User: Which surface of the target does the binder cover? The target is a thioredoxin-like fold domain-containing protein from Eubacteriales, possibly just one domain of it, and the binder is a nanobody.

Target: MEIKLLGAKGCKVCQGLEQTLFDVLAELGVAAAVDKIDGVDDMVRYDVFALPGLVVNGQVKVSGRVPSKHEIAIWIKDASNAVG

Starting nanobody: EVQLVESGGGLVQAGGFLRLSCELRGSTFSDYTMAWFRQAPGKEREFVAGMGIIALYAEFVKGRFTISRDNAKSTVYLQMSSLKPEDTAIYFCARRSSSGYYRSGGSGTYWGRGTQVTVSS

In silico complex, binder last:
Amino acid sequence: MEIKLLGAKGCKVCQGLEQTLFDVLAELGVAAAVDKIDGVDDMVRYDVFALPGLVVNGQVKVSGRVPSKHEIAIWIKDASNAVG
Amino acid sequence: EVQLVESGGGLVQAGGFLRLSCELRGSTFSDYTMAWFRQAPGKEREFVAGMGIIALYAEFVKGRFTISRDNAKSTVYLQMSSLKPEDTAIYFCARRSSSGYYRSGGSGTYWGRGTQVTVSS
């Protein structure tokens, strides 16, 4: 499972999203490669043009808001189940 | 029906400034992201600025443009300064949901008709 966290340096809301993501991964026992992205060209490549952003296995889950812990858990569970 | 109405474009001399407006019509305030794109003749549409929790700008902006939002008026602005002939393009406003699953490539994106900005040397 690959996860991209899209944010900017010094972004407190982006840091909060990062913390929540790691909390969910730990609670669910899911191993994921988490990559933090702060380049605009990369963000546009992922079709993310508002911060913060979260991309799971190449699919944009949010852009421009902070998702709830519950939403993140659903997306991680769905991504774990989609592995064939 | 949801509509995005851009205004504020025009002809301006290099070094000048303009303020573009994008009004969301036909829908109430909701959880969504607004952005500005531009397209010059013979070129692909390119990202200019995005407005979520924090503002995001393309590298070519280099501090010359500022995106802002007035939720009471359902309007997003692009304040452009130090304009260059290279900024000549049709400027498009775009709206996208900030939540839930969506596909890349603009299937969940609403576009305005665009407003022409022409910067003379």

Model: The surface in question spans parts of the target's helices, strands and loops, though the starting nanobody has no reliable placement on it. All structures and binding changes here are computed, and none is confirmed by measurement. Each mutant is compared with the reference, the best design so far. Numbering runs sequentially along each chain and follows no antibody scheme.

User: With A35R in CDR1, would the binder hold the target more firmly?

Model: No, less firmly, by prediction. A tiny side chain becomes long and charged, which may be hard to accommodate, but neither version has a trustworthy pose to show the cause.

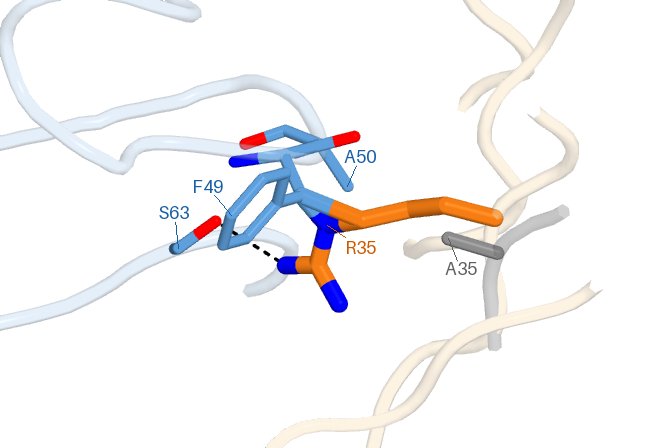
Binder swap A35R near target F49, A50 and S63, with the old side chain gray, the new one orange and target residues blue. Each close-up shows one of several predicted models, with close polar atoms joined by dashes; only those that persist from model to model count as bonds in the text.

User: Does S104E in CDR3 bring stronger binding than the reference?

Model: No, predicted binding roughly matches it. The added negative charge leaves the placement as uncertain as before, and S104 stays.

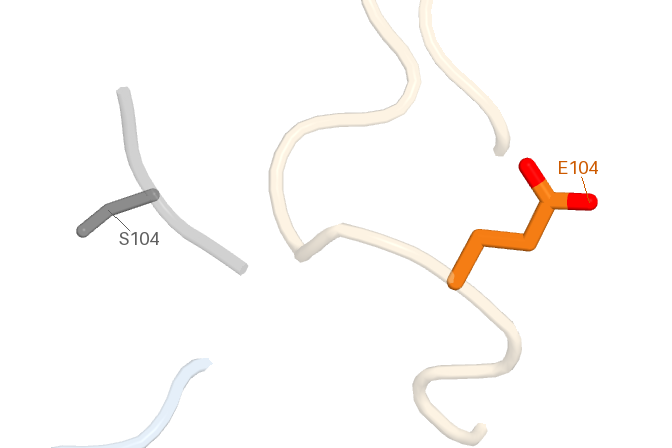
S104E, with the old binder laid onto the new pose and no target residue close enough to draw.

User: Say what G52N in CDR2 does to the interaction.

Model: Nothing notable in the prediction. Asparagine adds a polar amide where there was no side chain, but no dependable pose emerges, and the glycine stays.

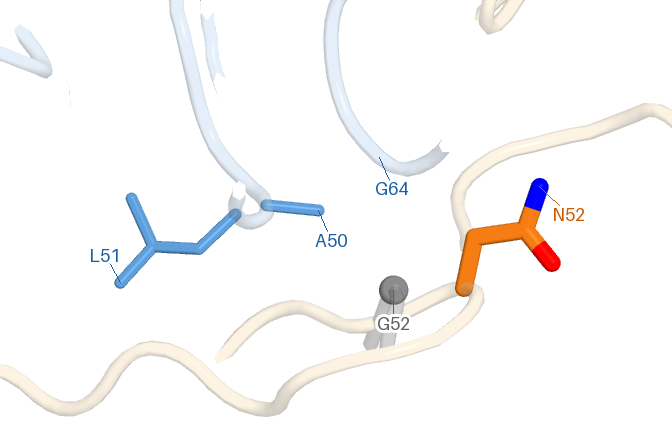
G52N near target A50, L51 and G64.

User: What's the verdict on G52F?

Model: Unfavourable, with weaker predicted binding. Since asparagine is tolerated here, the ring may be too bulky, though without a settled pose that is a guess.

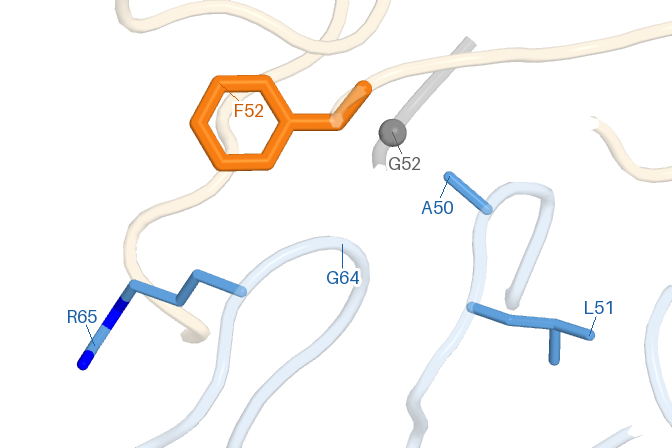
G52F near target A50, L51, G64 and R65.

User: Would T33Y in CDR1 give a firmer hold?

Model: No, a looser one is expected. A small branched side chain becomes a large aromatic one, and there are no reliable contacts to explain the loss.

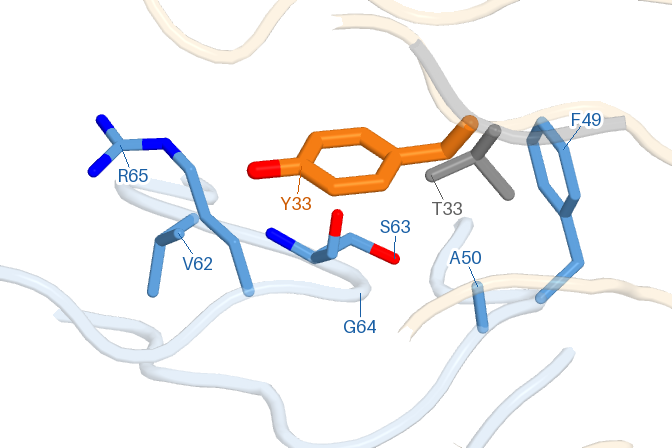
T33Y near target F49, A50 and V62 through R65.

User: Do I53F in CDR2 and S99P in CDR3 together strengthen binding?

Model: No, modelled binding weakens. One swap adds bulk and the other restricts the backbone, but the pose remains uncertain and neither can be singled out. The starting sequence is still the reference.

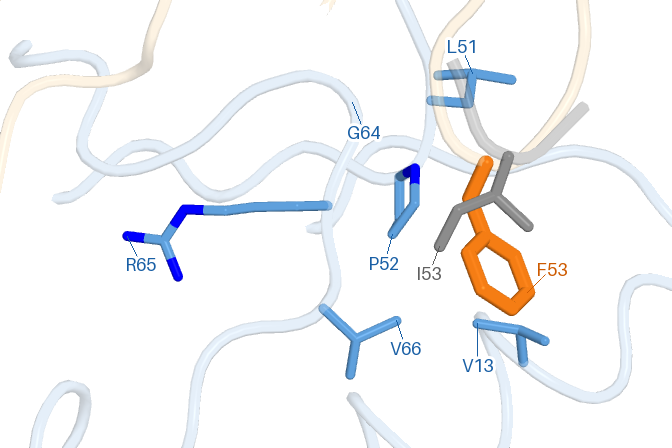
I53F near target V13, L51, P52 and G64 through V66.

User: Say what S104G does to the interaction.

Model: The predicted interaction stays about the same. The glycine makes no lasting contact with the target. With glutamate also neutral, this CDR3 position seems to matter little, and serine remains.

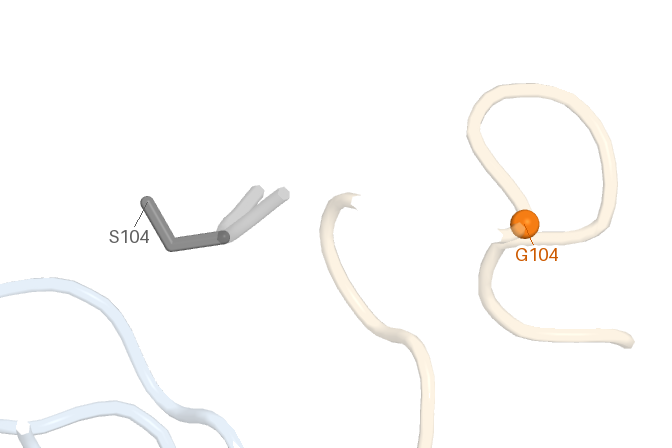
S104G, with the old binder laid onto the new pose and no target residue within drawing range.

User: What's the verdict on T33V with S98T?

Model: Favourable: predicted binding improves greatly, and this mutant becomes the reference. Where the placement was uncertain, the binder's V33 now rests against target F49 and A50. In CDR3, T98 lies against target S63 and R65 and forms a backbone-to-backbone hydrogen bond with S63.

Valine replaces a hydroxyl with a methyl, which plausibly suits those nonpolar neighbours, while threonine's branching may favour an extended backbone. This mutant alone cannot divide the credit.

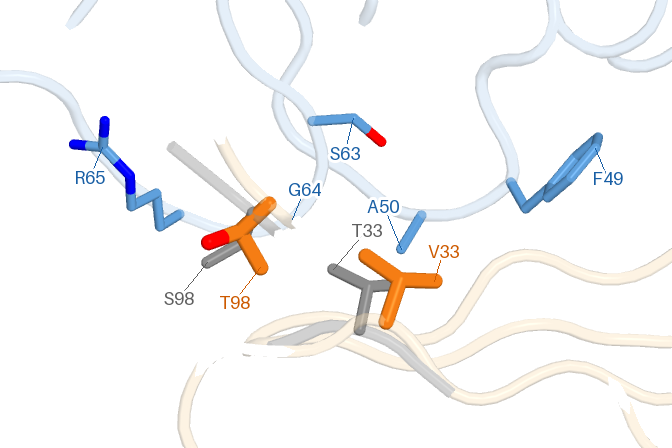
T33V and S98T with target F49, A50, S63, G64 and R65.

User: With I54A in CDR2, would the binder hold on more firmly?

Model: Yes, more firmly in the prediction, so A54 is carried forward. The binder's I54 touches target V13 and L51 and shares a backbone hydrogen bond with L51. Alanine gives up V13 but keeps both interactions with L51. Next door, the binder's I53 trades contact with target P52 for G64. The loop may sit better this way, though the contacts don't establish why.

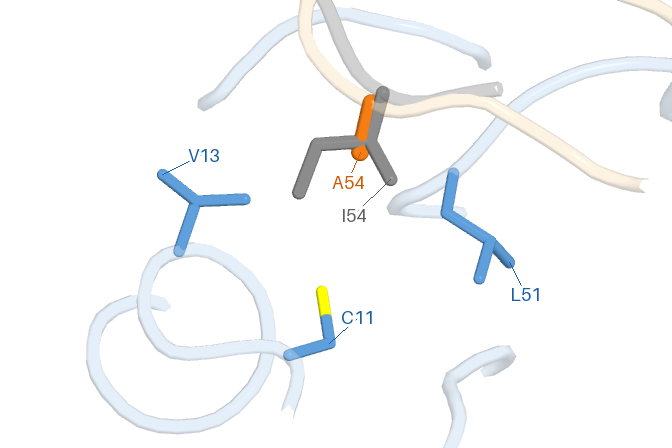
I54A with target C11, V13 and L51.

User: Does G100Y in CDR3 bring stronger binding than the reference?

Model: Yes, stronger binding is predicted, and Y100 joins the reference. The glycine has no steady partner, whereas tyrosine lies against target D47 and the strand from V60 to S63. It hydrogen-bonds to S63 and to the backbone of D47, and its own backbone pairs with that of target K61. The ring probably fills unused surface while the main chain fastens CDR3 to the strand.

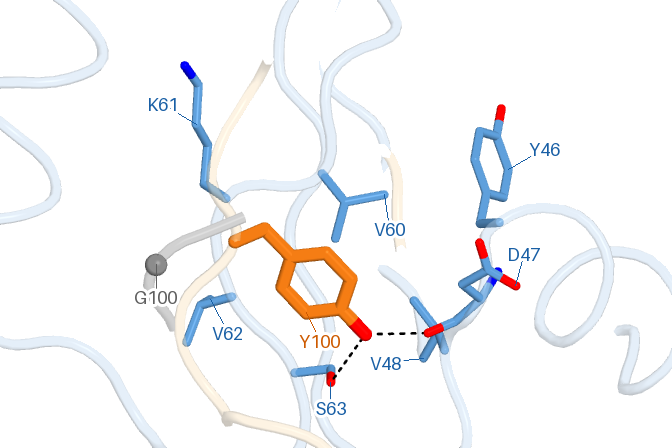
G100Y with target Y46 through V48 and V60 through S63.

User: Say what A54L does to the interaction.

Model: Nothing notable; the modelled interaction holds, and A54 stays. Leucine keeps contact with target L51 and reaches V13, but the backbone bond to L51 disappears. The binder's I53 regains target P52 and loses its packing against V13 and G64. These gains and losses may cancel. Since leucine does as well as alanine, size alone cannot explain isoleucine's poorer showing.

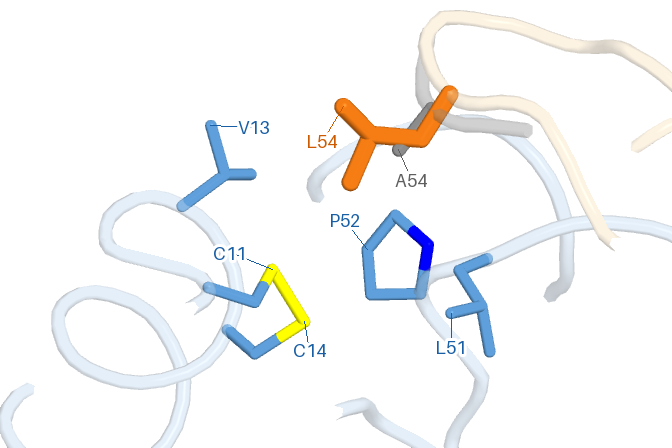
A54L with target C11, V13, C14, L51 and P52.

User: What's the verdict on T98Y?

Model: Unfavourable, with much weaker predicted binding. In the reference, the binder's T98 nestles against target S63, G64 and R65 and hydrogen-bonds to R65. Tyrosine retains the backbone bond to S63 and still touches G64 and R65, but loses the R65 hydrogen bond and the close fit against S63. The site seems to suit a compact side chain with its hydroxyl near the backbone.

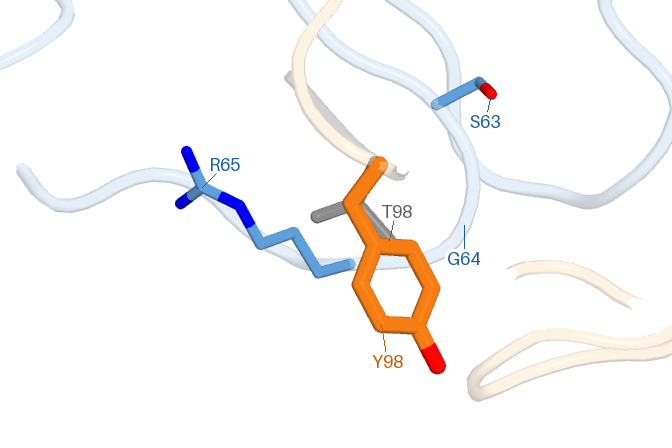
T98Y with target S63, G64 and R65.

User: Would I53G give a firmer hold?

Model: No, the computed hold is weaker. The binder's I53 fits against target V13, G64 and R65, with a backbone bond to G64. Glycine keeps that bond and adds one to target L51, yet loses the side-chain packing. The extra bond apparently cannot repay the lost nonpolar contact, and a floppier loop may add to the cost.

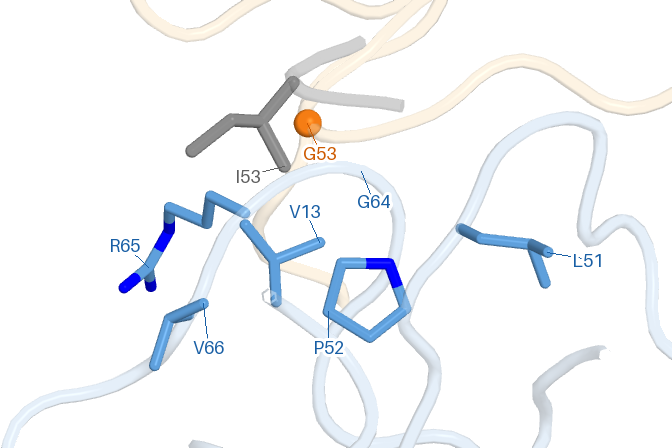
I53G with target V13, L51, P52 and G64 through V66.

User: Do V33A and the CDR2 swap Y57Q together bring stronger binding?

Model: No, predicted binding weakens sharply. Where V33 sits against target F49 and A50, alanine only grazes A50 and S63. Binder residue 57 just brushes target V40 as either tyrosine or glutamine, and the binder's Y100 loses its hydrogen bond to target S63. Losing the F49 contact is a plausible cause, but Y57Q could contribute too.

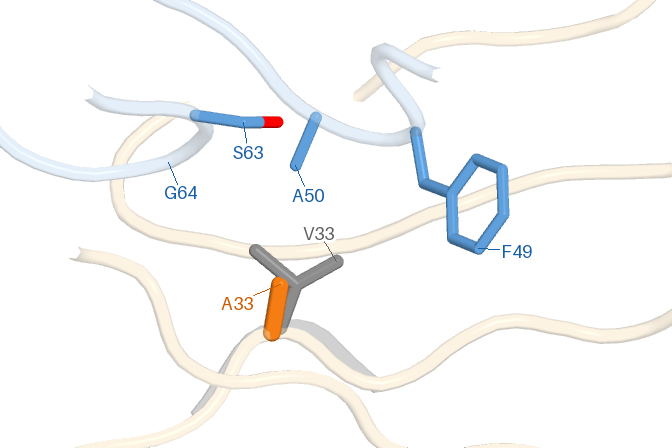
V33A with target F49, A50, S63 and G64.

User: Say what Y100F does to the interaction.

Model: It is expected to hold about steady, so Y100 stays. Phenylalanine covers the same target residues and keeps the backbone pairing with K61, while the hydrogen bonds to S63 and the D47 backbone vanish. Elsewhere, binder R96 gains contact with target D47, binder Y102 touches target V60 and bonds to its backbone, and binder T98 loses target G64. The ring and backbone pairing seem to matter more than the hydroxyl, although the new contacts may compensate.

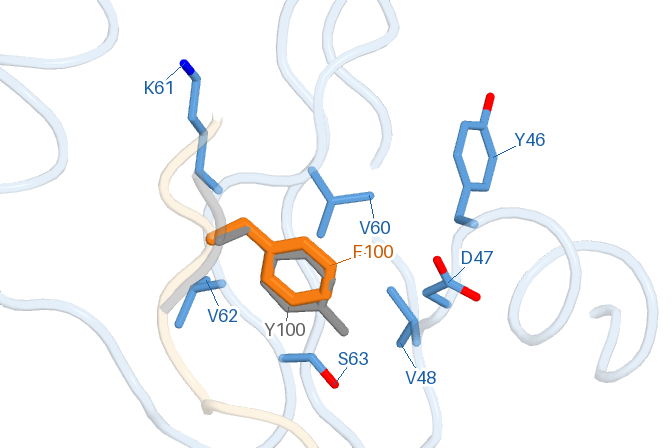
Y100F with target Y46 through V48 and V60 through S63.

User: What's the verdict on V33T?

Model: Unfavourable: predicted binding drops. Threonine touches target F49 and A50 just as valine does, and the binder's Y102 even gains a hydrogen bond to the backbone of target V60. The two side chains have nearly the same shape, so the likely cost is burying a hydroxyl against nonpolar groups. This reversal shows that valine contributes in its own right, and it stays.

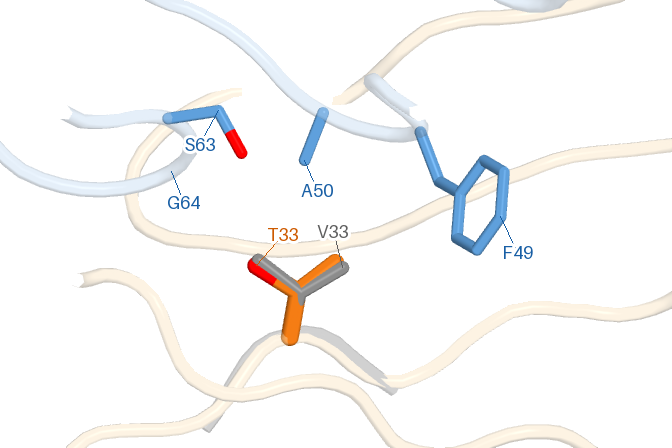
V33T with target F49, A50, S63 and G64.

User: With I53F alone, would the binder hold on more firmly?

Model: No, far less firmly in the model. Phenylalanine keeps the contact with target V13 and the backbone bond to G64, but its side chain leaves G64 and R65 for V66. With glycine also worse, the site appears to need nonpolar bulk of about isoleucine's size and shape.

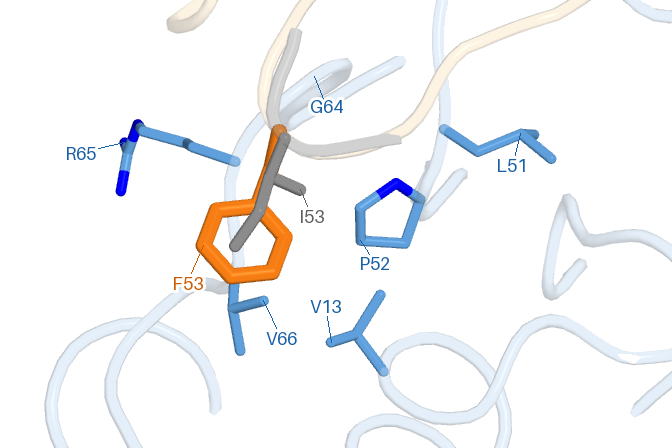
I53F with target V13, L51, P52 and G64 through V66.

User: Do T98E and S99E together bring stronger binding than the reference?

Model: No, much weaker binding is predicted. The binder's E98 forms a salt bridge with target R65, but threonine's close packing and backbone bond to S63 are gone. S99 hydrogen-bonds to R65, whereas E99 finds no stable partner.

Other binder residues shift too. L56 loses target A50, and Y100 loses V60 and bonds to D47 itself instead of its backbone, while Y101 picks up V60 and the D47 backbone. An exposed salt bridge probably cannot replace the original fit, though the blame can't be split between the swaps.

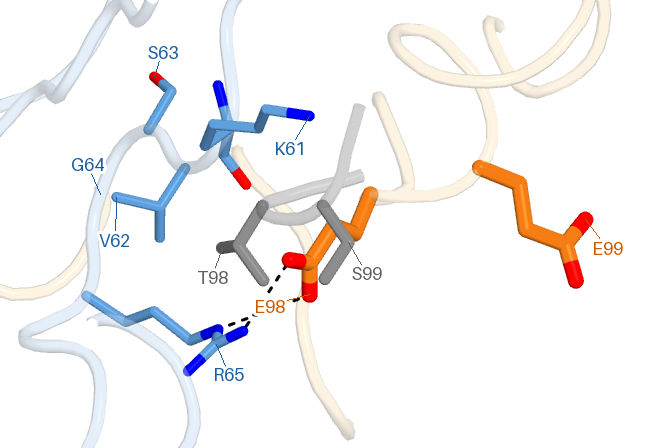
T98E and S99E with target K61 through R65.

User: Which design is best overall, and what does this target want from a binder?

Model: The best carries T33V, I54A, S98T and G100Y. It has a confidently modelled interface and is predicted to bind far better than the start.

Final nanobody: EVQLVESGGGLVQAGGFLRLSCELRGSTFSDYVMAWFRQAPGKEREFVAGMGIAALYAEFVKGRFTISRDNAKSTVYLQMSSLKPEDTAIYFCARRSTSYYYRSGGSGTYWGRGTQVTVSS

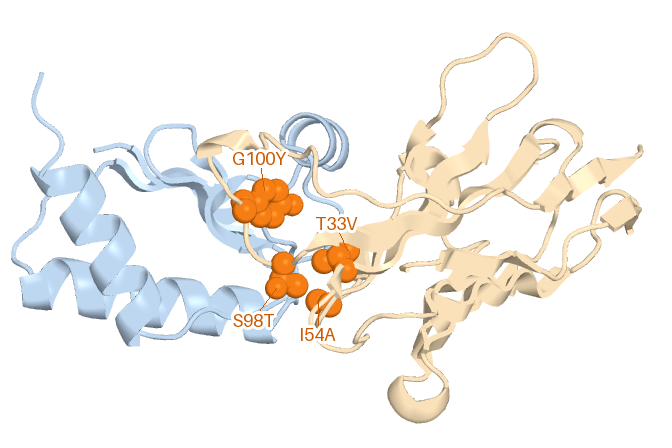
The final complex, with the target pale blue, the binder pale orange and the side chains that differ from the start as orange spheres.

The predictions favour nonpolar cover around target F49. The binder's V33, A35, L56 and R96 all meet it, as do framework residues F37 and F47, with F47 also reaching target V40 and V44. Position 33 does best with valine's compact, nonpolar branch.

They also favour backbone pairing, with binder I53 bonded to target G64, A54 to L51, T98 to S63 and Y100 to K61. Around those bonds, they prefer isoleucine at binder position 53, alanine or leucine at 54, and an aromatic ring at 100, with or without a hydroxyl. Small hydroxyl-bearing residues at 98 and 99 suit target R65.

They disfavour aromatic bulk at binder positions 33, 53 and 98, a hydroxyl at 33, glycine at 53, and paired glutamates at 98 and 99. Arginine at 35 and phenylalanine at 52 also look poor, though that evidence comes from uncertain poses.